Q: What chemical problem does this site on the Lysobacter DUF4189 domain-containing protein pose for an antibody?

A: It spans helix, strand and loop, with charged side chains beside aromatic and aliphatic ones. A binder has to cover nonpolar surface while finding partners for the polar groups it buries. Every structure and binding effect described here comes from computation rather than experiment.

Q: The target sequence is: MRRYRRRFFLFLLCASTQASGEGKCPEGYYQAPGPEQGVINCLPRSTSTDNTEPQDGGPRWASRWGAIAFDYGVSNVGLGIAVASSSKRRAKSAALADCRAKGGLDCRVNLIYDNQCAVVIAATGYSRAHGGATTEIAAQRGMELCKAEGFDNCQVYYKACSLPEQIQ

The starting antibody Fv is: VH: QVQLVQSGAEVKKPGSSVKVSCKASGYTFTNNPISWVRQAPGQGLEWMGRINPNSGGTNYAQKFQGRVTITADKSTSTAYMELSSLRSEDTAVYYCARFNFTVGGELDKHYWGQGTTVTVSS VL: QSVLTQPPSASGTPGQRVTISCSGSSSNIGFLEVNWYQQLPGTAPKLLIYDSSNRPRGVPDRFSGSKSGTSASLAISGLQSEDEADYYCAATDVSLKAYVFGGGIKLTVL

The predicted pose of the binder on its target:
């Protein structure tokens, strides 16, 4: 049985997430500039408080990708999803495969993201994916855009993170 | 394929009104807002407002509030923009546009009507 | 006046890199993404960059976009004569509940 239902988090985030409009990565991660200007990257905080260079056998981290695909066909199949993939290409392929496995007739990738979080905002005739440092930040941006563009029943349909993963 | 086809050019006198139509095809009309944008000769683009054809909800730029009315007819898939109390400064090309802020892989496709020239002269 | 501010003109020579700026606020560029349009004389605007840095299919890779804080930039590398056009930045403004355009910039290729 598919668990992809809209869930209201009736427990609102504390006001601190909106106080300055500043983005913060999930616990255990810090925000750094991405490889492109204007792109964020959530990187793991050090496992040590020391500024010592790691020796052989120290922790290693790998980037992780996610992707979100939509179906443009006549079916109503929900989203094609990939999270925590080892490469951009694998994330894209997995999201398309997931969309097709659900019966999608014209699946296309809407968002590919790495080392951050993503949401999908939905309304009647509307679906749009947004990235951000946290799902809360991505959702705030996406909900405000959906409302500002004239949609009445905007809601968070999906959220996930693809953050760096320890491989050693 | 998505198309937005507008009504023809108009010549109007000051103080009158103009109503421009925009017939949409190639998509479900009620699924996307339609915006109206104008451009006076030698000037920049001005967003006038938009309508959500599903709910009938509208938003207008403050500059045009009180003079512009945007409507939609679901049965003909047609949006309308009416501008009243015309002045010579309202001489412009008027565009309808579907900005694809919605639906995944179409974010890179914005659709514009061909434009309707409205000339206001005495 | 325009909610988004652009310089009125820019120029360059073929092969040069030109950067076109757009300044906004926390209710538009600072909160959301920016789009860029190219307008050739006598035509409707054409989407050139969406969501601040993405190129639509068919737009050459010499066009690139970025944003930082409340400002955005469009860069054109390897400038060509057909790039002579008007360029507009645009964004949704959440306070105004409106789509807002910059005043436009006329790019001349010398």
């Amino acid at each position: 049985m598919r668990r992809y239902r809209r869930r209201f988090f009736l427990f609102l985030l504390c006001a601190s997430t909106q106080a300055s409009g500043e983005g913060k990565c999930p616990e255990g991660y810090y925000q750094a500039p991405g490889p492109e200007q204007g792109v964020i990257n959530c990187l793991p905080r050090s496992t040590s408080t020391d500024n010592t260079e790691p020796q052989d056998g120290g922790p290693r981290w790998a980037s992780r990708w996610g992707a979100i695909a939509f179906d443009y066909g006549v079916s109503n199949v929900g989203l094609g999803i990939a999270v925590a993939s080892s490469s951009k290409r694998r994330a894209k392929s997995a999201a398309l495969a997931d969309c097709r496995a659900k019966g999608g007739l014209d699946c296309r990738v809407n968002l590919i993201y790495d080392n951050q979080c993503a949401v999908v905002i939905a309304a009647t005739g509307y679906s749009r994916a947004h990235g951000g440092a946290t799902t809360e930040i991505a959702a705030q941006r996406g909900m405000e855009l959906c409302k500002a563009e004239g949609f009445d029943n905007c809601q968070v349909y999906y959220k996930a993170c693809s953050l760096p993963e320890q491989i050693q | 394929q998505v198309q937005l086809v507008q009504s023809g050019a108009e010549v109007k006198k000051p103080g009158s009104s103009v109503k421009v139509s925009c017939k949409a095809s190639g998509y479900t009309f009620t699924n996307n807002p339609i915006s109206w944008v104008r451009q006076a000769p030698g000037q920049g683009l001005e967003w006038m407002g938009r309508i959500n054809p599903n709910s009938g909800g509208t938003n207008y730029a403050q500059k045009f509030q009180g003079r512009v009315t945007i409507t939609a007819d679901k049965s003909t898939s047609t949006a309308y923009m009416e501008l009243s109390s015309l002045r010579s400064e309202d001489t412009a090309v008027y565009y309808c546009a579907r900005f694809n802020f919605t639906v995944g892989g179409e974010l890179d496709k914005h659709y514009w009507g061909q434009g309707t020239t409205v000339t206001v002269s005495s | 006046q325009s909610v988004l501010t652009q310089p009125p003109s820019a120029s360059g020579t073929p092969g040069q890199r030109v950067t076109i700026s757009c300044s906004g606020s926390s209710s538009n560029i600072g909160f959301l993404e920016v789009n860029w349009y190219q307008q050739l004389p006598g035509t409707a605007p054409k989407l050139l960059i969406y969501d601040s840095s993405n190129r639509p299919r068919g737009v050459p890779d010499r066009f690139s976009g970025s944003k930082s804080g409340t400002s955005a930039s469009l860069a054109i590398s390897g400038l060509q004569s057909e790039d002579e056009a008007d360029y507009y930045c645009a964004a949704t403004d959440v306070s105004l509940k409106a789509y807002v355009f910059g005043g436009g910039i006329k790019l001349t290729v010398l």

How are the residues labelled?

A: Numbering is sequential along each chain. H: and L: mark the antibody's heavy and light chains, and target residues have no prefix.

Q: In CDR-H2, H:Ser55 hydrogen-bonds to Asp152. Which way does predicted affinity move with H:S55T?

A: It stays about level, so the starting design remains the current lead. Threonine rests against Asp152 without the hydrogen bond, suggesting that the bond is replaceable.

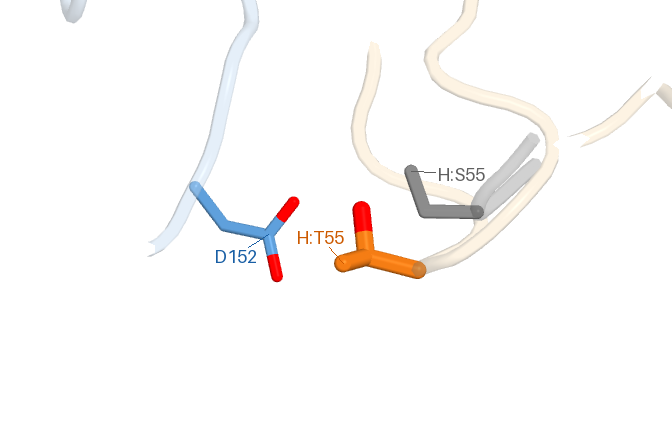
H:S55T beside Asp152, with the old side chain gray, the new one orange and target residues blue. Each close-up shows one of several predicted models, with close polar atoms joined by dashes; the discussion ignores those that don't recur across predictions.

Q: In CDR-H3, H:Thr102 lies against Phe151. Can H:T102V be regarded as beneficial for engaging the target?

A: No, it is predicted to be inconsequential and is not kept. Valine meets Gly125 instead, apparently an even trade.

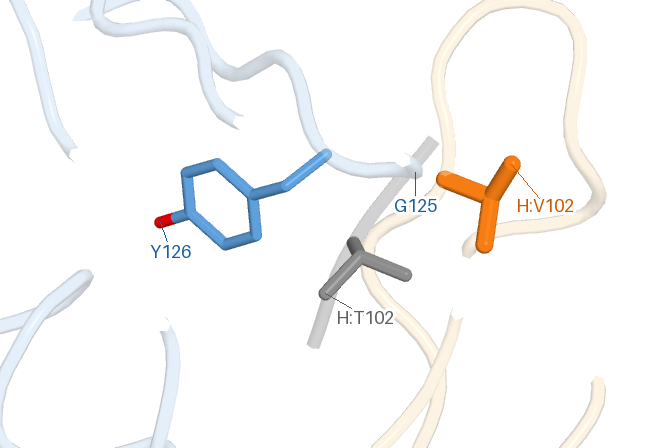
H:T102V near Gly125 and Tyr126, with the old binder laid onto the new pose.

Q: The next round pairs H:T102M, at that same Phe151 contact, with L:V94I, where the CDR-L3 valine touches Glu144. Would this variant lose grip?

A: No, its modelled grip stays much the same, and neither substitution is retained. Methionine reaches Gly125 and Tyr126, while isoleucine only grazes Glu144 and Ala148. A gain at one position could mask a loss at the other.

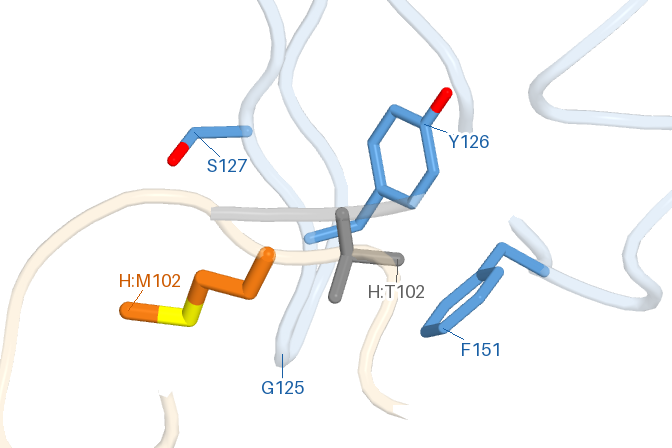
H:T102M with Gly125, Tyr126, Ser127 and Phe151.

Q: With H:Thr102 still against Phe151, which direction does affinity take with H:T102S?

A: Upward, in the prediction, making this the current lead. The pose shifts, and serine contacts Tyr126 and hydrogen-bonds to the Ser127 backbone, while H:Asn52 gains a hydrogen bond to Asp152. Shedding threonine's methyl group probably lets the hydroxyl approach the strand.

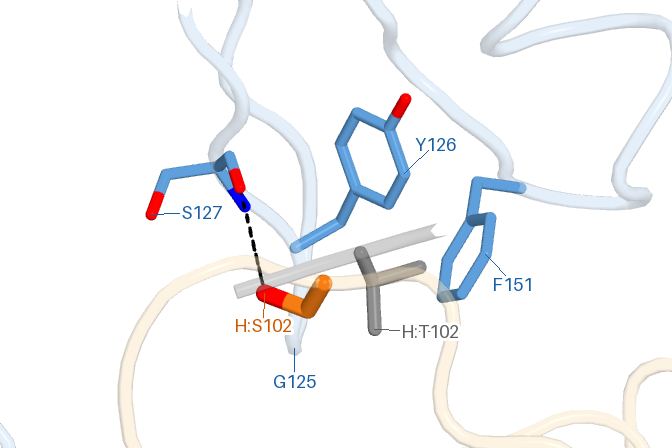
H:T102S with Gly125, Tyr126, Ser127 and Phe151.

Q: Is H:S102L, replacing that partner of Tyr126 and Ser127, beneficial?

A: No, it is computed to be detrimental, so serine stays. Leucine touches Gly125 and Tyr126 but has no hydroxyl for Ser127, and the backbone bond from H:Phe101 to Arg128 also disappears. The position seems to prefer a side chain both small and polar.

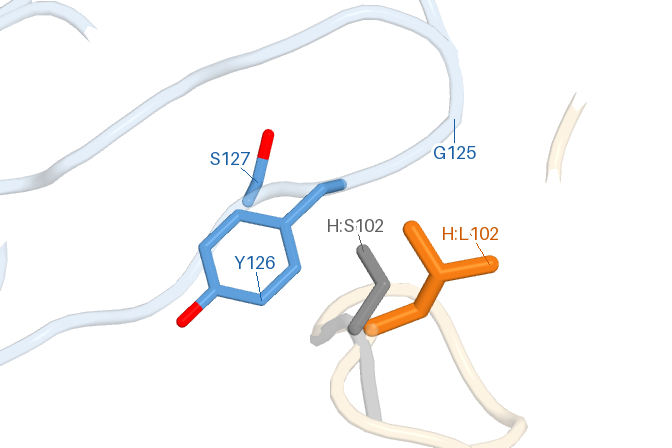
H:S102L with Gly125, Tyr126 and Ser127.

Q: H:Gly105 in CDR-H3 only brushes Asp71 and Tyr72, as L:Lys97 in CDR-L3 does Ala148. Would a variant with H:G105P and L:K97Y lose grip?

A: No, its grip is expected to tighten, and both join the current lead. Proline settles against Tyr72, and tyrosine against Lys147 and Ala148. Proline may also stiffen its loop, while tyrosine removes a positive charge near Lys147. Neither can be credited alone.

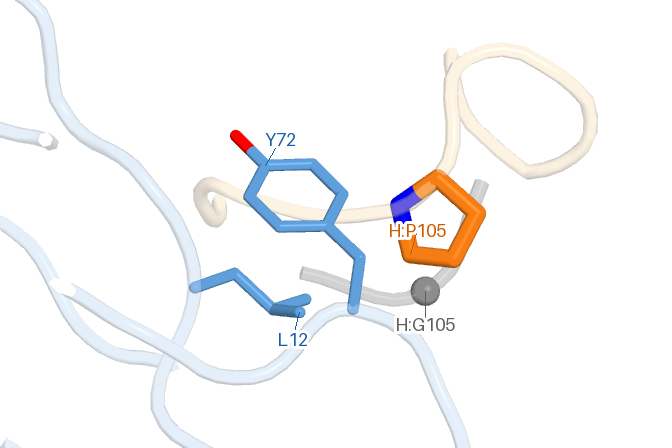
H:G105P with Leu12 and Tyr72, the old binder superimposed on the new pose.

Q: H:Phe101 in CDR-H3 contacts Glu149 and Phe151, and its backbone hydrogen-bonds to Arg128. Where does H:F101P send affinity?

A: Downward, as modelled, so phenylalanine stays. Proline makes no lasting contact, the pose shifts, and both H:Ser102 and H:Val103 lose their hydrogen bonds to Ser127. Besides removing the aromatic ring, proline constrains the backbone, which likely disrupts pairing with the target strand.

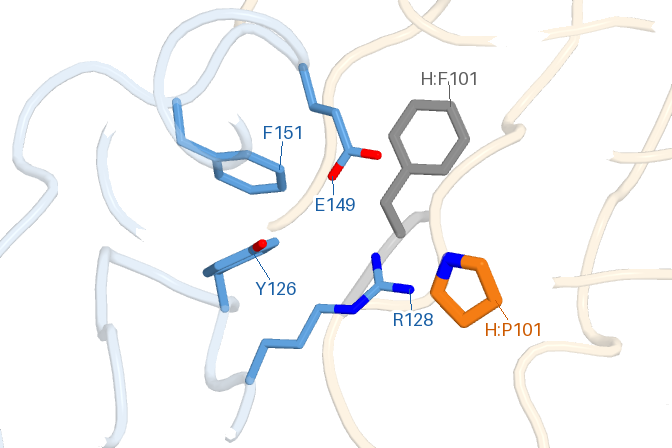
H:F101P with Tyr126, Arg128, Glu149 and Phe151.

Q: H:Asn59 in CDR-H2 skims Gly150, and H:Phe101 still meets Arg128, Glu149 and Phe151. Can H:N59Q with H:F101K be considered beneficial?

A: No, the pair is predicted to be detrimental and is dropped. Glutamine finds no stable partner, lysine sits near Arg128, and the Ser127 hydrogen bonds again vanish. Repulsion between the positive charges is a plausible cause, though this round does not isolate it.

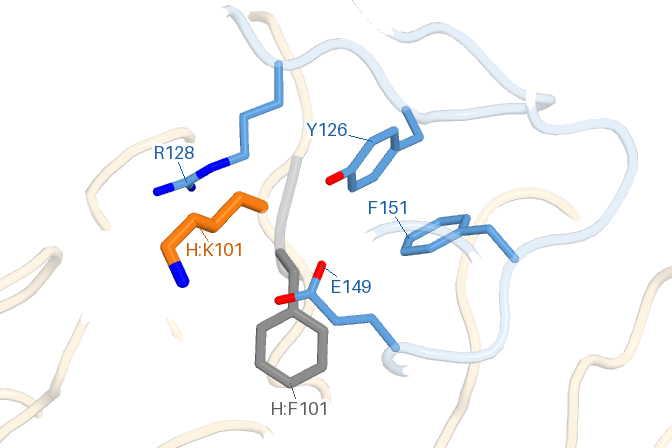
H:F101K with Tyr126, Arg128, Glu149 and Phe151.

Q: H:Pro33 in CDR-H1 sits against Gly150 and Phe151. If H:P33F were made, would the antibody lose grip?

A: Yes, its predicted grip would loosen greatly, so proline is retained. No reliable bound arrangement emerges, so contacts cannot explain the drop. Phenylalanine may simply be too large to fit against this loop.

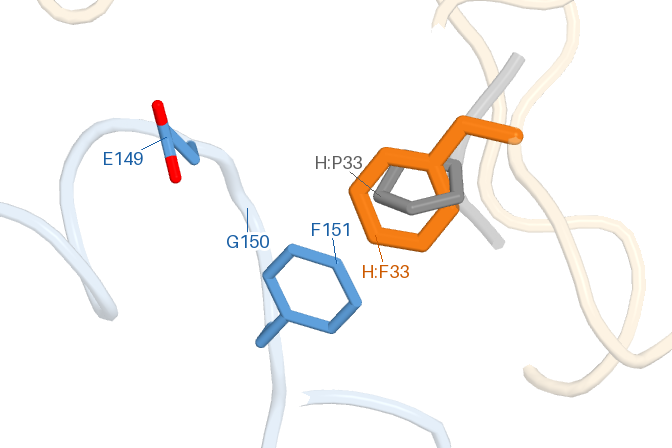
H:P33F with Glu149, Gly150 and Phe151.

Q: H:Leu107 in CDR-H3 has no consistent contact with the target. Which way does affinity move with H:L107A?

A: Computed affinity moves upward, and alanine enters the current lead. It touches Tyr72, while H:Phe101 gains contact with Tyr126, H:Val103 with Ser127 and H:Pro105 with Gly73. Removing bulk probably lets the whole loop seat more closely.

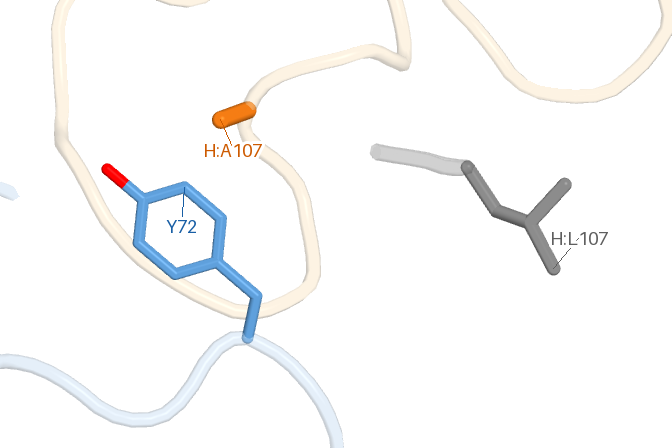
H:L107A beside Tyr72, with the old binder overlaid on the new pose.

Q: H:Asn32 in CDR-H1 lightly touches Gly125 and Phe151. Does H:N32Q benefit engagement?

A: No, it is inconsequential in the prediction, and asparagine stays. The longer glutamine hydrogen-bonds to the Gly125 backbone, but ordering a flexible side chain and stripping away its water may cancel the gain.

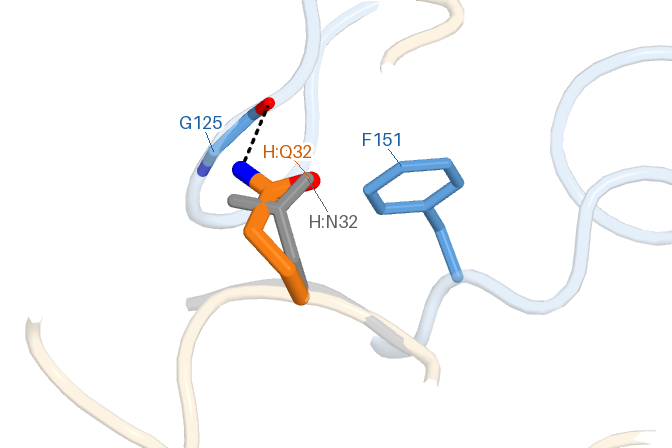
H:N32Q with Gly125 and Phe151.

Q: L:Thr92 in CDR-L3 contacts Leu145, Ala148 and Glu149, hydrogen-bonding to the glutamate. Would L:T92K loosen the grip?

A: Yes, the modelled grip loosens sharply, so threonine is kept. Lysine forms a salt bridge with Glu149 but gives up Leu145 and Ala148, and heavy-chain packing against Gly150 and Tyr126 is reduced. The charge pair apparently cannot repay the loss of a compact fit against the helix.

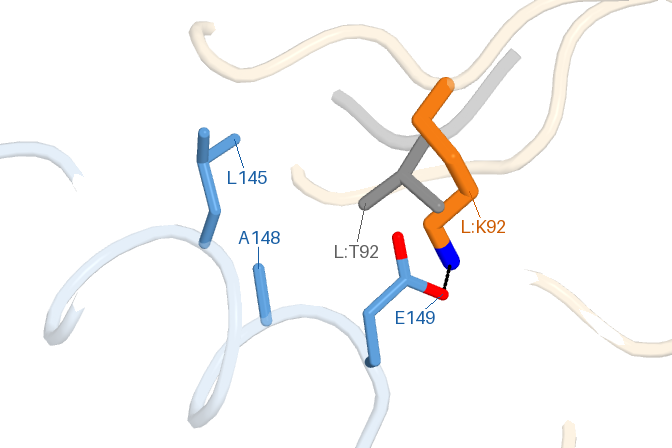
L:T92K with Leu145, Ala148 and Glu149.

Q: H:Arg50 in CDR-H2 hydrogen-bonds to the Ala148 backbone and lies along Glu149 and Gly150. Where does affinity go with H:R50N?

A: Predicted affinity stays about where it is, and the current lead is unchanged. Asparagine scarcely reaches those residues, and L:Val94 loses contact with Ala148. The contacts do not explain why this costs so little.

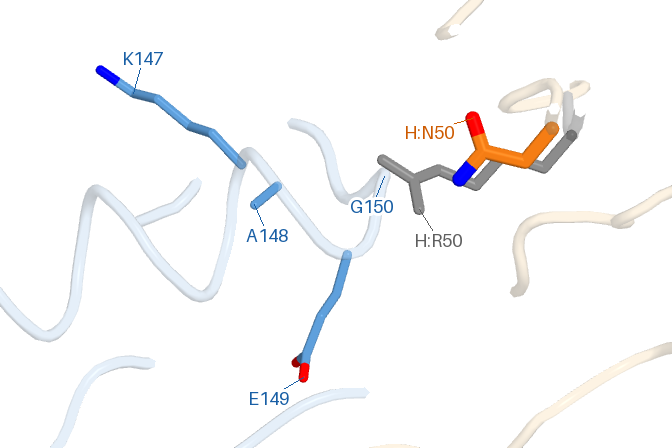
H:R50N with Lys147, Ala148, Glu149 and Gly150.

Q: H:Val103 in CDR-H3 touches Phe70 and Ser127, pairing backbone to backbone with the serine. L:Leu32 in CDR-L1 rests on Arg128 and Leu145. Is H:V103G with L:L32E beneficial?

A: No, it is expected to be detrimental, and neither is carried forward. Glycine keeps the backbone bond but loses valine's packing, and H:Pro105 and H:Ala107 lose Gly73 and Tyr72, respectively. Glutamate keeps Leu145 and trades Arg128 for a hydrogen bond to His130 and a salt bridge with Arg141. Lost packing may outweigh the polar gains, but either substitution could be responsible.

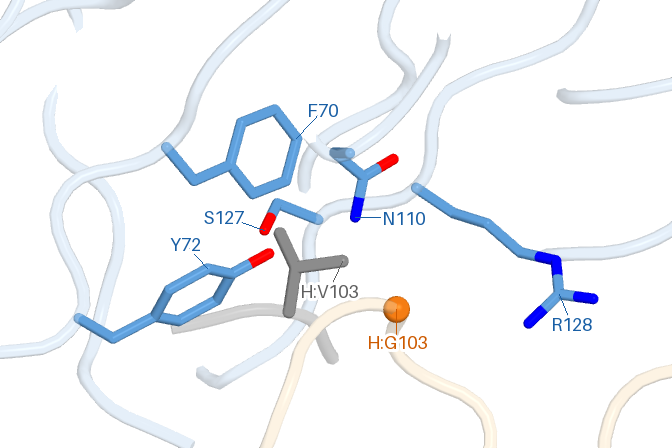
H:V103G with Phe70, Tyr72, Asn110, Ser127 and Arg128.

Q: H:Asn54 in CDR-H2 just reaches Asp152, while H:Phe101 now lies against Tyr126 and Glu149 with its backbone bonded to Arg128. Would H:N54D with H:F101H cost any grip?

A: No, the computed grip is about the same, and the pair is not adopted. Aspartate makes no persistent contact. Histidine preserves phenylalanine's interactions and adds Phe151, suggesting that another flat ring can serve here, although it is not assessed alone.

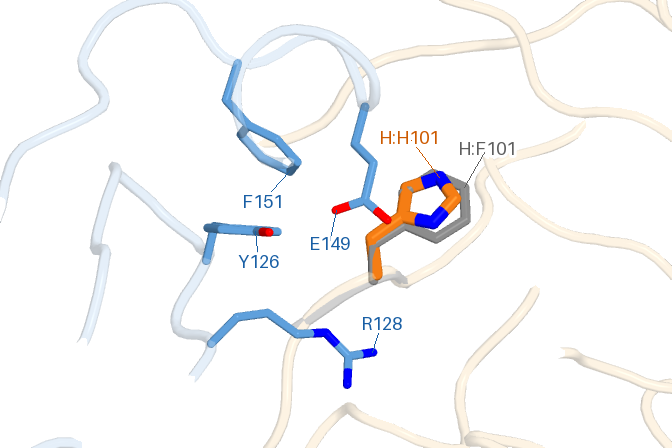
H:F101H with Tyr126, Arg128, Glu149 and Phe151.

Q: Which design ranks highest overall?

A: The one carrying H:T102S, H:G105P, H:L107A and L:K97Y. Its predicted binding is far better than the starting design's, and its interface is modelled with confidence.

Its sequence is: VH: QVQLVQSGAEVKKPGSSVKVSCKASGYTFTNNPISWVRQAPGQGLEWMGRINPNSGGTNYAQKFQGRVTITADKSTSTAYMELSSLRSEDTAVYYCARFNFSVGPEADKHYWGQGTTVTVSS VL: QSVLTQPPSASGTPGQRVTISCSGSSSNIGFLEVNWYQQLPGTAPKLLIYDSSNRPRGVPDRFSGSKSGTSASLAISGLQSEDEADYYCAATDVSLYAYVFGGGIKLTVL

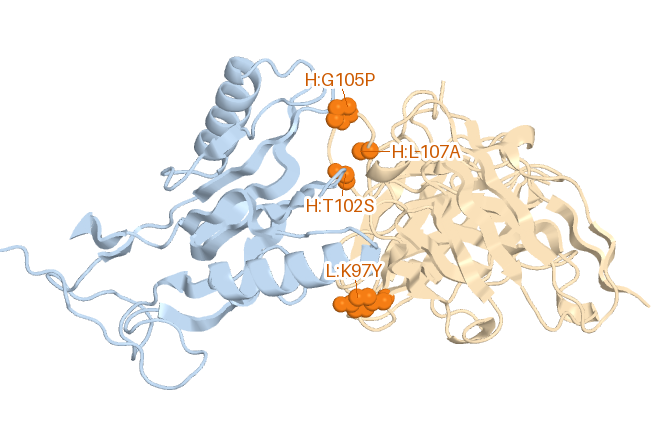
The whole final complex, with the target pale blue, the binder pale orange and side chains that differ from the start as orange spheres.

Q: What does this target want from a binder?

A: The predictions favor a CDR-H3 fitted closely to the strand from Tyr126 to Arg128, with a flat ring at H:101, a small hydroxyl side chain at H:102 and probably valine's packing at H:103. Compact H:Pro105 and H:Ala107 meet Tyr72, and H:Pro33 fits against Gly150 and Phe151.

On the helix, they favor short, polar L:Thr92, accompanied by packing from L:Phe31, L:Leu32, L:Val94 and L:Tyr97, though the tyrosine's benefit is seen only together with H:Pro105. L:Asp51 pairs with Arg128, but its contribution is untested. The CDR-H2 hydrogen bonds from H:Arg50 and H:Ser55 each appear dispensable.

The predictions argue against bulk at H:33, leucine at H:102 or H:107, proline and probably positive charge at H:101, and lysine at L:92. They give no reason to sacrifice close packing for an extra salt bridge or hydrogen bond.